Variants of a minibinder against a Pseudonocardiaceae molybdopterin-binding protein

Target, a molybdopterin-binding protein from Pseudonocardiaceae: MDPDAGVVLRVDQFLVTGAVRRPGTVVSTAELDRRARGPERVHYVTRACDRFDEVHGIPLHDLLSDIGLLLREGRKMDQLNLAVLARGQDGYQVTLSWGEVDVEFGACAALLATRYNNVPLPRPTLVLPRDTRGSRYVRLLSELRVVHVDADADAGVDVGVDSDAVSA

Starting minibinder: GLYLISREEFFKADEKFNKLFKELFSDPNVTEEEIKERAKKFAKENGVNFKEAFRYLLAYQVYYREFGGIEH

This is the structural model for those sequences.
Amino acid sequence: MDPDAGVVLRVDQFLVTGAVRRPGTVVSTAELDRRARGPERVHYVTRACDRFDEVHGIPLHDLLSDIGLLLREGRKMDQLNLAVLARGQDGYQVTLSWGEVDVEFGACAALLATRYNNVPLPRPTLVLPRDTRGSRYVRLLSELRVVHVDADADAGVDVGVDSDAVSA
Amino acid sequence: GLYLISREEFFKADEKFNKLFKELFSDPNVTEEEIKERAKKFAKENGVNFKEAFRYLLAYQVYYREFGGIEH
């Protein structure tokens, strides 16, 4: 058994990328499980039925705050221009605004579940306890990507005037 | 905590795990002993910790049985 070769091939990891202070950060599900709280009861509707599940997890807010969001200088409340893309192993992807996640704003209570009905997960499931449907529950999480949403990116050929900038 | 990897390298490794999961759990009646054998082979071929791989495959099996696969 080669312990060094396992660093990049662990089965329980997902990646955090994008507008974060340490892009390319690898997160272990086992490490998150040590911080997990619960049980949290969730009720949501699927095509098949209503589900009533119990989860243990860590707030998505806490993880991304620990890693650190990368905010652009001179932009007032730039964290409100951020979105979080959550992608599972099968390519299924959903989008959250940072504003809905942040405890100072929407406080949606999004969780990264490490145990689902008391079963340890190989990868986290994104859980949104206040959603009525389960469609944003991303199973077997592979990536969290933070992106800036900029409606004027292509129109941003400004003359370099900083009059619209706010103090950093 | 400062383990940084390129996105490409991470997903190259992740694809191998996805392939293992798909192969192993296409049979809902796979046994713990078969999971152990497949985890041992995978660990040797890919340089991952056998005990960790085995534990997570067992957890995945229980999860899959409870939820019947991936749901949107």

All structures and binding outcomes described here were predicted by computer, and none was measured.

1. When the binder underwent mutation of A to K at position 53, its complex with the target was predicted to form less readily. The alanine, in helix 3, had only grazed target V11. A long, charged lysine may have been hard to accommodate beside that hydrophobic residue, but the variant could not be placed reliably on the target, so the cause remained uncertain. The starting design was kept.

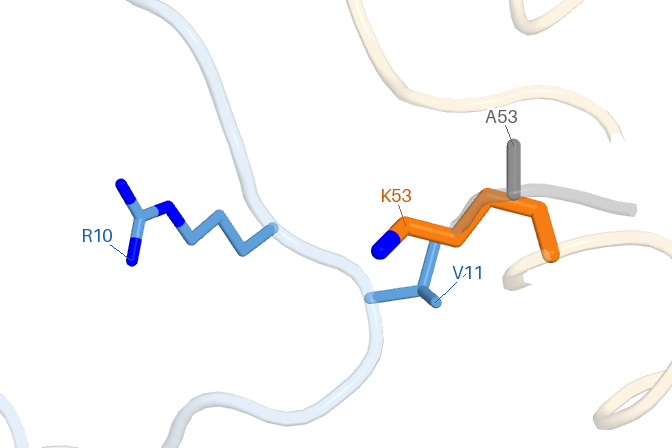
A to K at binder position 53, with the old side chain in gray, the new one in orange and target R10 and V11 in blue. In every panel, a dashed line is a polar contact in that particular model; some don't hold up in repeat predictions, and the text doesn't count them.

2. In the variant carrying F to Y at position 17, the modelled interaction with the target was essentially unaffected. The phenylalanine, in helix 1, had rested against target V11. Tyrosine kept that contact, reached target L9 and R10, and hydrogen-bonded to the L9 backbone, while binder F21 lost contact with target Q89. That loss, or the cost of removing water from the hydroxyl, may have offset the gains. The mutation was not carried forward.

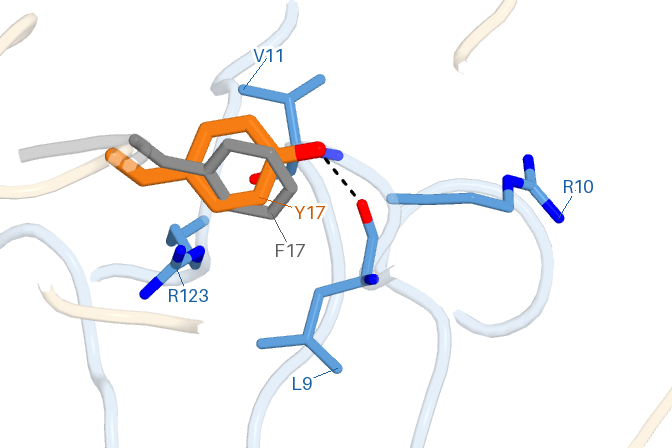
F to Y at binder position 17, with target L9, R10, V11 and R123.

3. Against the best design so far, F to L at position 17 likely tied on predicted binding. Leucine met target V11 as phenylalanine had, suggesting that this contact did not require an aromatic ring. Elsewhere, binder L4 and A13 lost their contacts with target G24 and L9, respectively, at no evident net cost. Phenylalanine was retained.

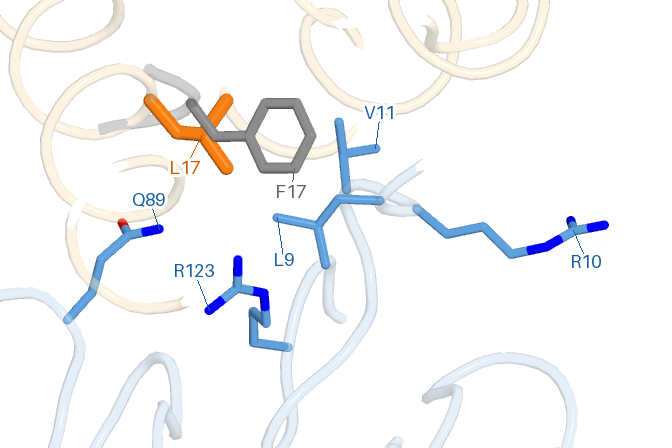
F to L at binder position 17, with target L9, R10, V11, Q89 and R123.

4. According to the structural model, F to Y at position 11 left binding about the same. In helix 1, the phenylalanine had lain against target S142 and E143. Tyrosine added a hydrogen bond to E143, a natural partner for its hydroxyl, but gave up S142, and binder L4 parted from target G24. The exchange appeared roughly even, and the mutation was not adopted.

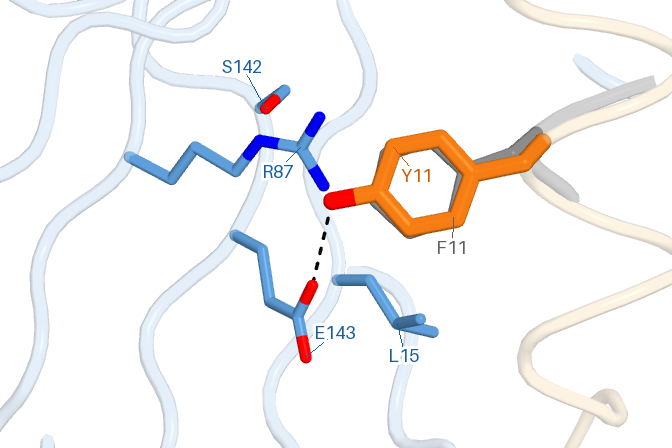
F to Y at binder position 11, with target L15, R87, S142 and E143.

5. When the binder underwent mutation of F to I at position 17, the complex was predicted to form about as readily. The branched isoleucine preserved the contact with target V11, which again appeared to accept hydrophobic partners of different shapes. Binder Y63 gained target L140, while binder Y3 and L4 lost target V7 and G24, respectively. The starting design remained the best so far.

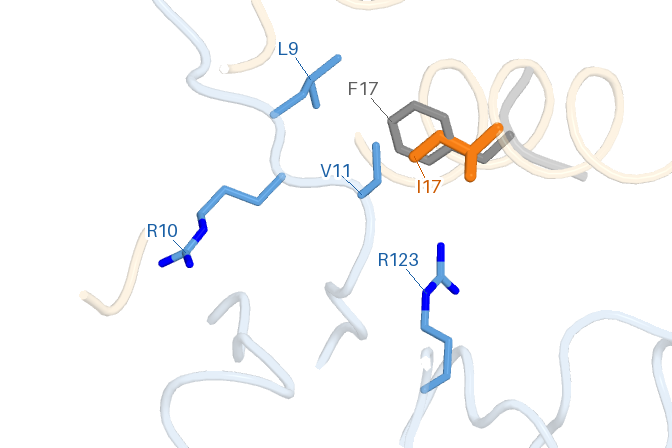
F to I at binder position 17, with target L9, R10, V11 and R123.

6. With E to Y at position 71, the computed interaction with the target was largely unaffected. The glutamate, in the C-terminal loop, had made only glancing contact with target R139, whereas tyrosine lay against it. An aromatic ring can pair well with arginine, but any benefit may have been cancelled by removing a negative charge near that residue. Binder L4 also lost target G24. The variant was set aside.

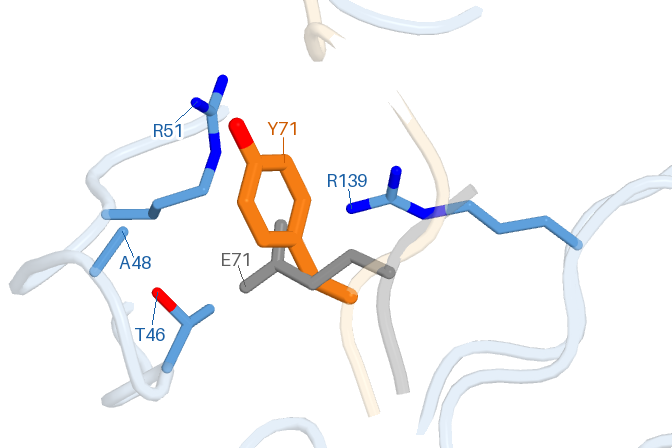
E to Y at binder position 71, with target T46, A48, R51 and R139.

7. Compared with the best design so far, L to W at position 2 was predicted to tie on binding. The leucine, in the N-terminal loop, had leaned on target R22, while the larger tryptophan met target T25, V27 and L63 instead. The loop seemed to have traded one patch of surface for another of similar value. Leucine was kept.

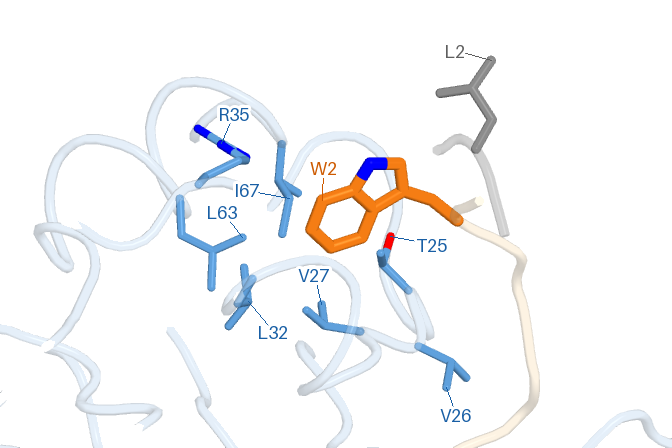
L to W at binder position 2, with the old binder overlaid on the new pose and target residues including T25, V27 and L63.

8. According to the structural model, Y to V at position 56 together with H to Q at position 72 greatly increased binding. In helix 3, Y56 had contacted target V11, D12 and P122 and hydrogen-bonded to D12, whereas valine touched only V11. At the binder's C terminus, histidine had rested on target Y92, while glutamine merely brushed target G134, S135, Y137 and R139. Although both sites lost packing, binder A59, Y63 and F67 gained target P122, L140 and V119, respectively, and F67 left target R51. The smaller valine may have let helix 3 settle against this hydrophobic surface, but neither mutation was tested alone. Both were carried forward.

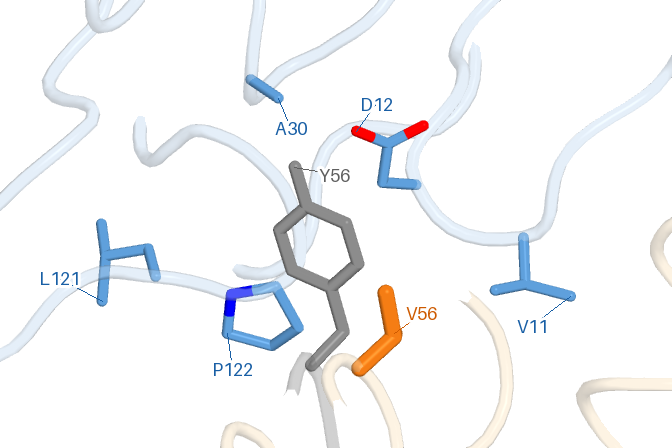
Y to V at binder position 56, with target V11, D12, A30, L121 and P122.

9. When this new design underwent mutation of Y to L at position 3, its complex was expected to form about as readily. In this background the tyrosine, in the N-terminal loop, had lain against target G6 and V7, and leucine scarcely reached V7. Those ring contacts therefore seemed to contribute little. The mutation was not retained.

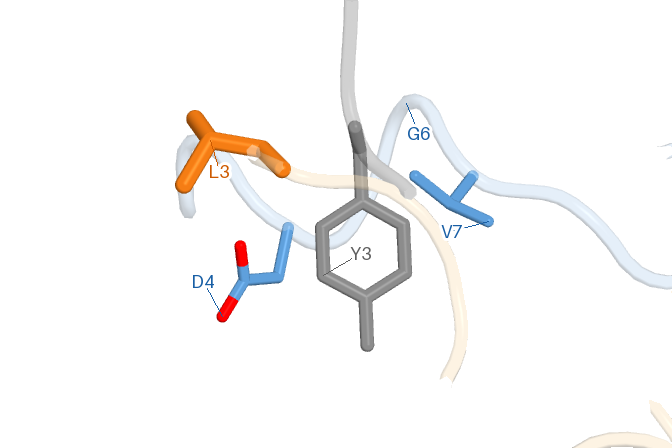
Y to L at binder position 3, with target D4, G6 and V7.

10. In the variant carrying A to M at position 59, interaction with the target was predicted to be favoured. The alanine, in helix 3, had reached only target P122, whereas methionine extended across P120, L121 and P122. Its long, flexible, nonpolar side chain probably covered hydrophobic surface that a methyl group had left open. Binder Y3 also regained target V26. This variant became the best design so far.

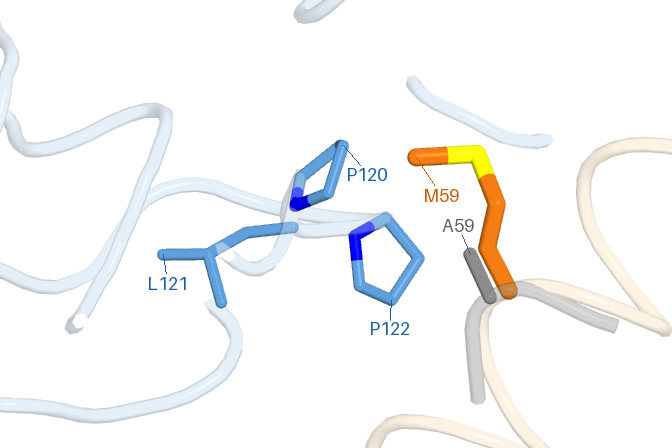
A to M at binder position 59, with target P120, L121 and P122.

11. Against the best design so far, V to D at position 48 likely lost on predicted binding. This loop residue made only marginal contacts, with target V8, L9 and V11 as valine and with V8, L9 and R10 as aspartate. A carboxylate may have suited this mostly nonpolar stretch poorly, despite the nearby arginine. Elsewhere, binder I5 exchanged target L9 for V7, binder L2 lost target R22, and binder F10 lost target V26. Valine was kept.

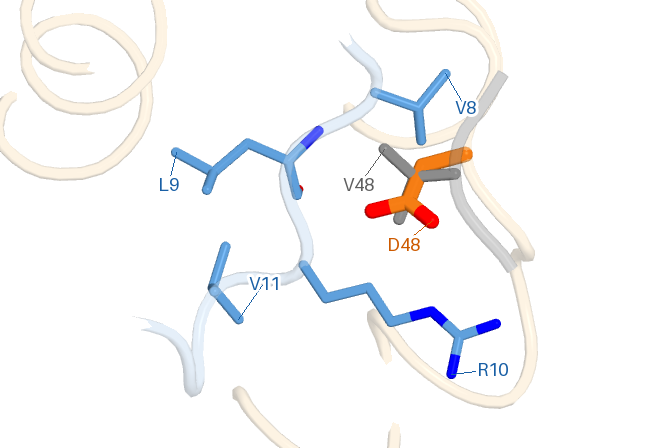
V to D at binder position 48, with target V8, L9, R10 and V11.

12. According to the structural model, Y to L at position 3, now made in the binder carrying M59, increased binding. Tyrosine had contacted target V7, L9 and V26, with a backbone-to-backbone hydrogen bond to V26. Leucine lay against target L15, G24 and V26, and its backbone bonded to G24 instead, while binder I5 lost target L9. The loop appeared to have shifted along the target strand, seating leucine among nonpolar side chains. Because the same mutation had been neutral in variant 9, its value seemed to depend on the surrounding design and pose. It was carried forward.

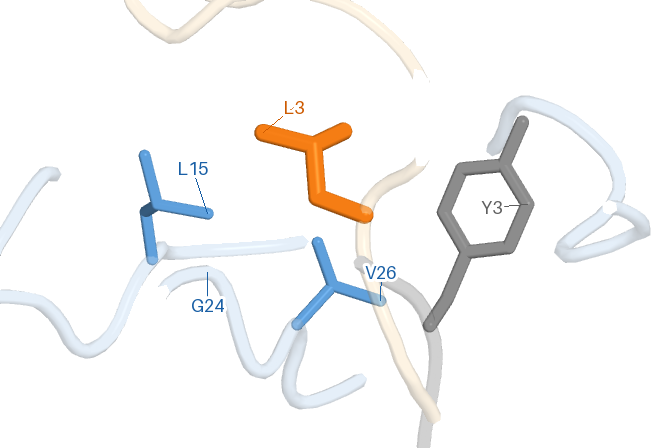
Y to L at binder position 3, with the old binder overlaid on the new pose and target L15, G24 and V26.

13. When the binder underwent mutation of E to N at position 71, the complex was predicted to form about as readily. Glutamate had only skimmed target R139, and the neutral asparagine was similarly peripheral to target T46, R47 and R139. Binder R7 gained packing against target E143, while binder F11 lost target L15. Together with variant 6, this suggested that the charge at position 71 was dispensable. The best design so far was unchanged.

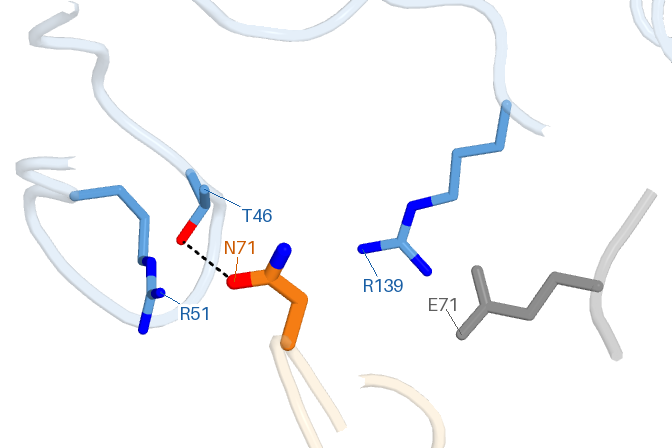
E to N at binder position 71, with the old binder overlaid on the new pose and target T46, R51 and R139.

14. With D to L at position 14 and Y to I at position 60, the modelled interaction was strongly disfavoured. Binder D14, in helix 1, had formed a salt bridge with target R123. Binder Y60, in helix 3, had hydrogen-bonded to target Q89 and lain against target P122 and L140. Neither aliphatic replacement could supply those polar bonds, which plausibly explained the decline. However, no dependable bound arrangement was obtained, and the effects of the two mutations could not be separated. Both were discarded.

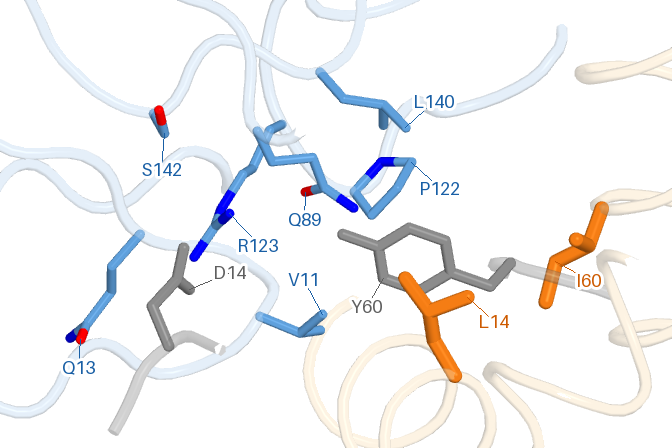
D to L at binder position 14 and Y to I at position 60, with target residues including Q89, P122, R123 and L140.

15. Against the best design so far, F to M at position 10 was predicted to lose heavily on binding. The ring, in helix 1, had spanned target Q13, F14, L15 and V26, whereas methionine held only F14 and L15. Binder R7 and F11 lost target L15, and binder L3 lost target V26. New packing of binder L4, R7 and F11 against target G24, E143 and R87, respectively, did not compensate. A slender, flexible side chain apparently could not replace a broad ring across these strands. Phenylalanine was kept.

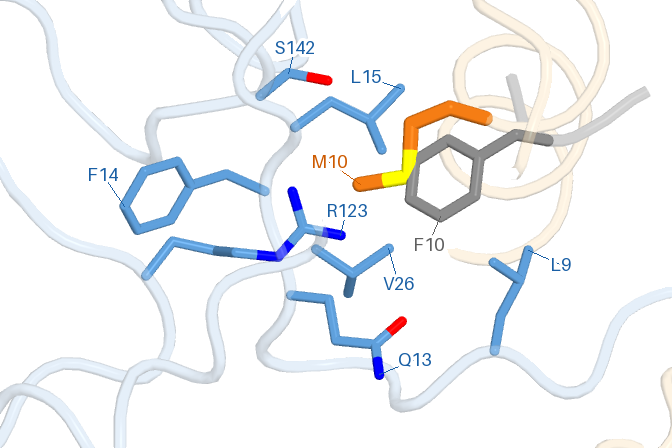
F to M at binder position 10, with target residues including Q13, F14, L15 and V26.

16. According to the structural model, L to E at position 2 combined with R to D at position 7 sharply decreased binding. Binder L2 had only brushed target residues R22 to V26, and glutamate made no consistent contact. Binder R7, in helix 1, had formed a salt bridge with target E143, despite lying near target R87 and R145. Aspartate kept the arginine's contact with target L15 but lost the bridge and formed none with those arginines. Binder L3 and E52 also lost packing against target V26 and R10, respectively, while binder Y60 gained packing against target Q89. The missing bridge was a plausible cause, although no variant isolated it. Neither mutation was kept.

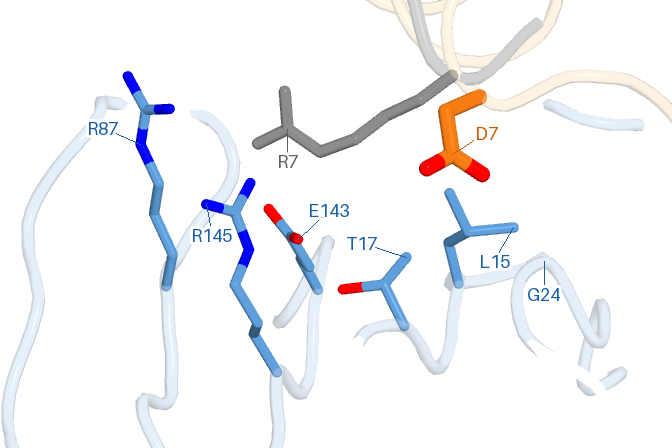
R to D at binder position 7, with target residues including L15, R87, E143 and R145.

17. When the binder underwent mutation of E to W at position 52, the complex was predicted to form far less readily. The glutamate, in helix 3, had contacted target R10 and V11 and formed a salt bridge with R10, although it also lay near the acidic target D12. Tryptophan met target V8, L9 and V11 instead. Binder N18 lost its hydrogen bond to target Q89, and binder M59 lost target L121. New hydrogen bonds from binder D14 to target S142 and from binder Y60 to the target V11 backbone did not make up the difference. The charge pair may have helped to position helix 3, and glutamate was retained.

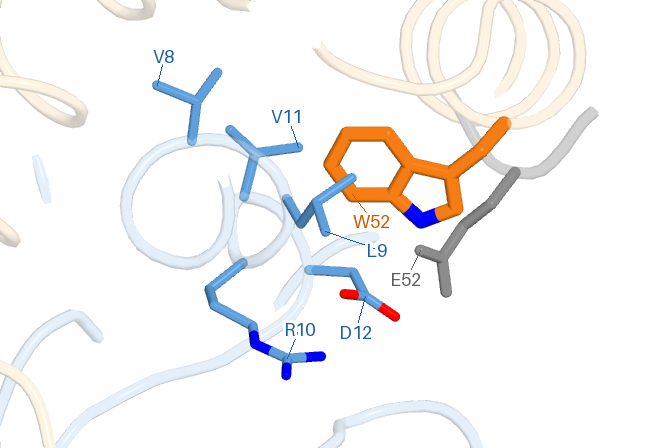
E to W at binder position 52, with target V8, L9, R10, V11 and D12.

18. In the variant carrying F to W at position 10 and Q to R at position 72, the computed interaction was disfavoured. Tryptophan kept target Q13, F14 and L15 but exchanged V26 for L9, and binder R7 and F11 both lost target L15. At the C terminus, glutamine had contacted target Y92 and R139, whereas arginine kept only Y92. Binder D14, F21 and I70 gained contacts with target S142, Q89 and R139, respectively. The larger ring may have displaced helix 1, or the new arginine may have been repelled by target R139, but the paired mutations left this unresolved. Neither was adopted.

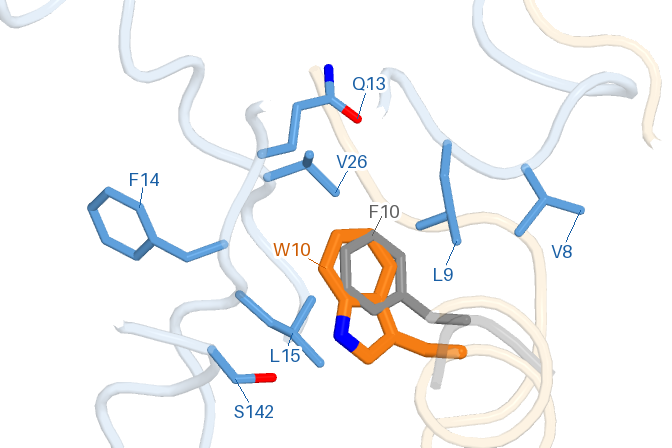
F to W at binder position 10, with target residues including L9, Q13, F14, L15 and V26.

The best design overall was variant 12, which had a confidently modelled interface and was predicted to bind far better than the starting design. It carried Y to L at position 3, Y to V at position 56, A to M at position 59 and H to Q at position 72.

Final minibinder: GLLLISREEFFKADEKFNKLFKELFSDPNVTEEEIKERAKKFAKENGVNFKEAFRVLLMYQVYYREFGGIEQ

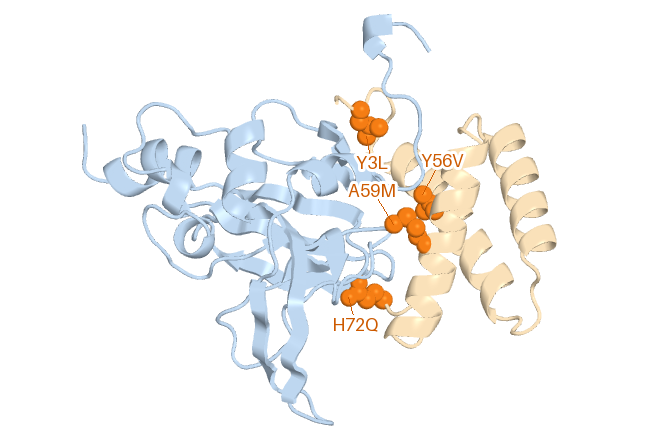
The whole final complex, with the target in pale blue, the binder in pale orange and the side chains that differ from the start as orange spheres.

Overall, the predictions favoured closely fitted hydrophobic side chains supported by charge pairs. Against the target strands bearing L15 and V26, they favoured phenylalanine at binder position 10 and, once M59 was present, leucine at position 3. In helix 3, they favoured a long nonpolar residue at position 59 across target P120 to P122. A compact valine at position 56 beside target V11 was also favoured, although tested only together with glutamine at position 72. The preferred design retained salt bridges from binder R7, D14 and E52 to target E143, R123 and R10, respectively, and a hydrogen bond from binder Y60 to target Q89. Of these polar positions, only 52 was mutated alone.

Binder positions 2, 11, 17 and 71 tolerated the single mutations tried, with no predicted gain. The predictions argued against lysine at position 53 or aspartate at position 48 beside the target's V8 to V11 loop, against a thinner side chain at position 10, and against trading the binder's salt bridges for hydrophobic bulk or a reversed charge.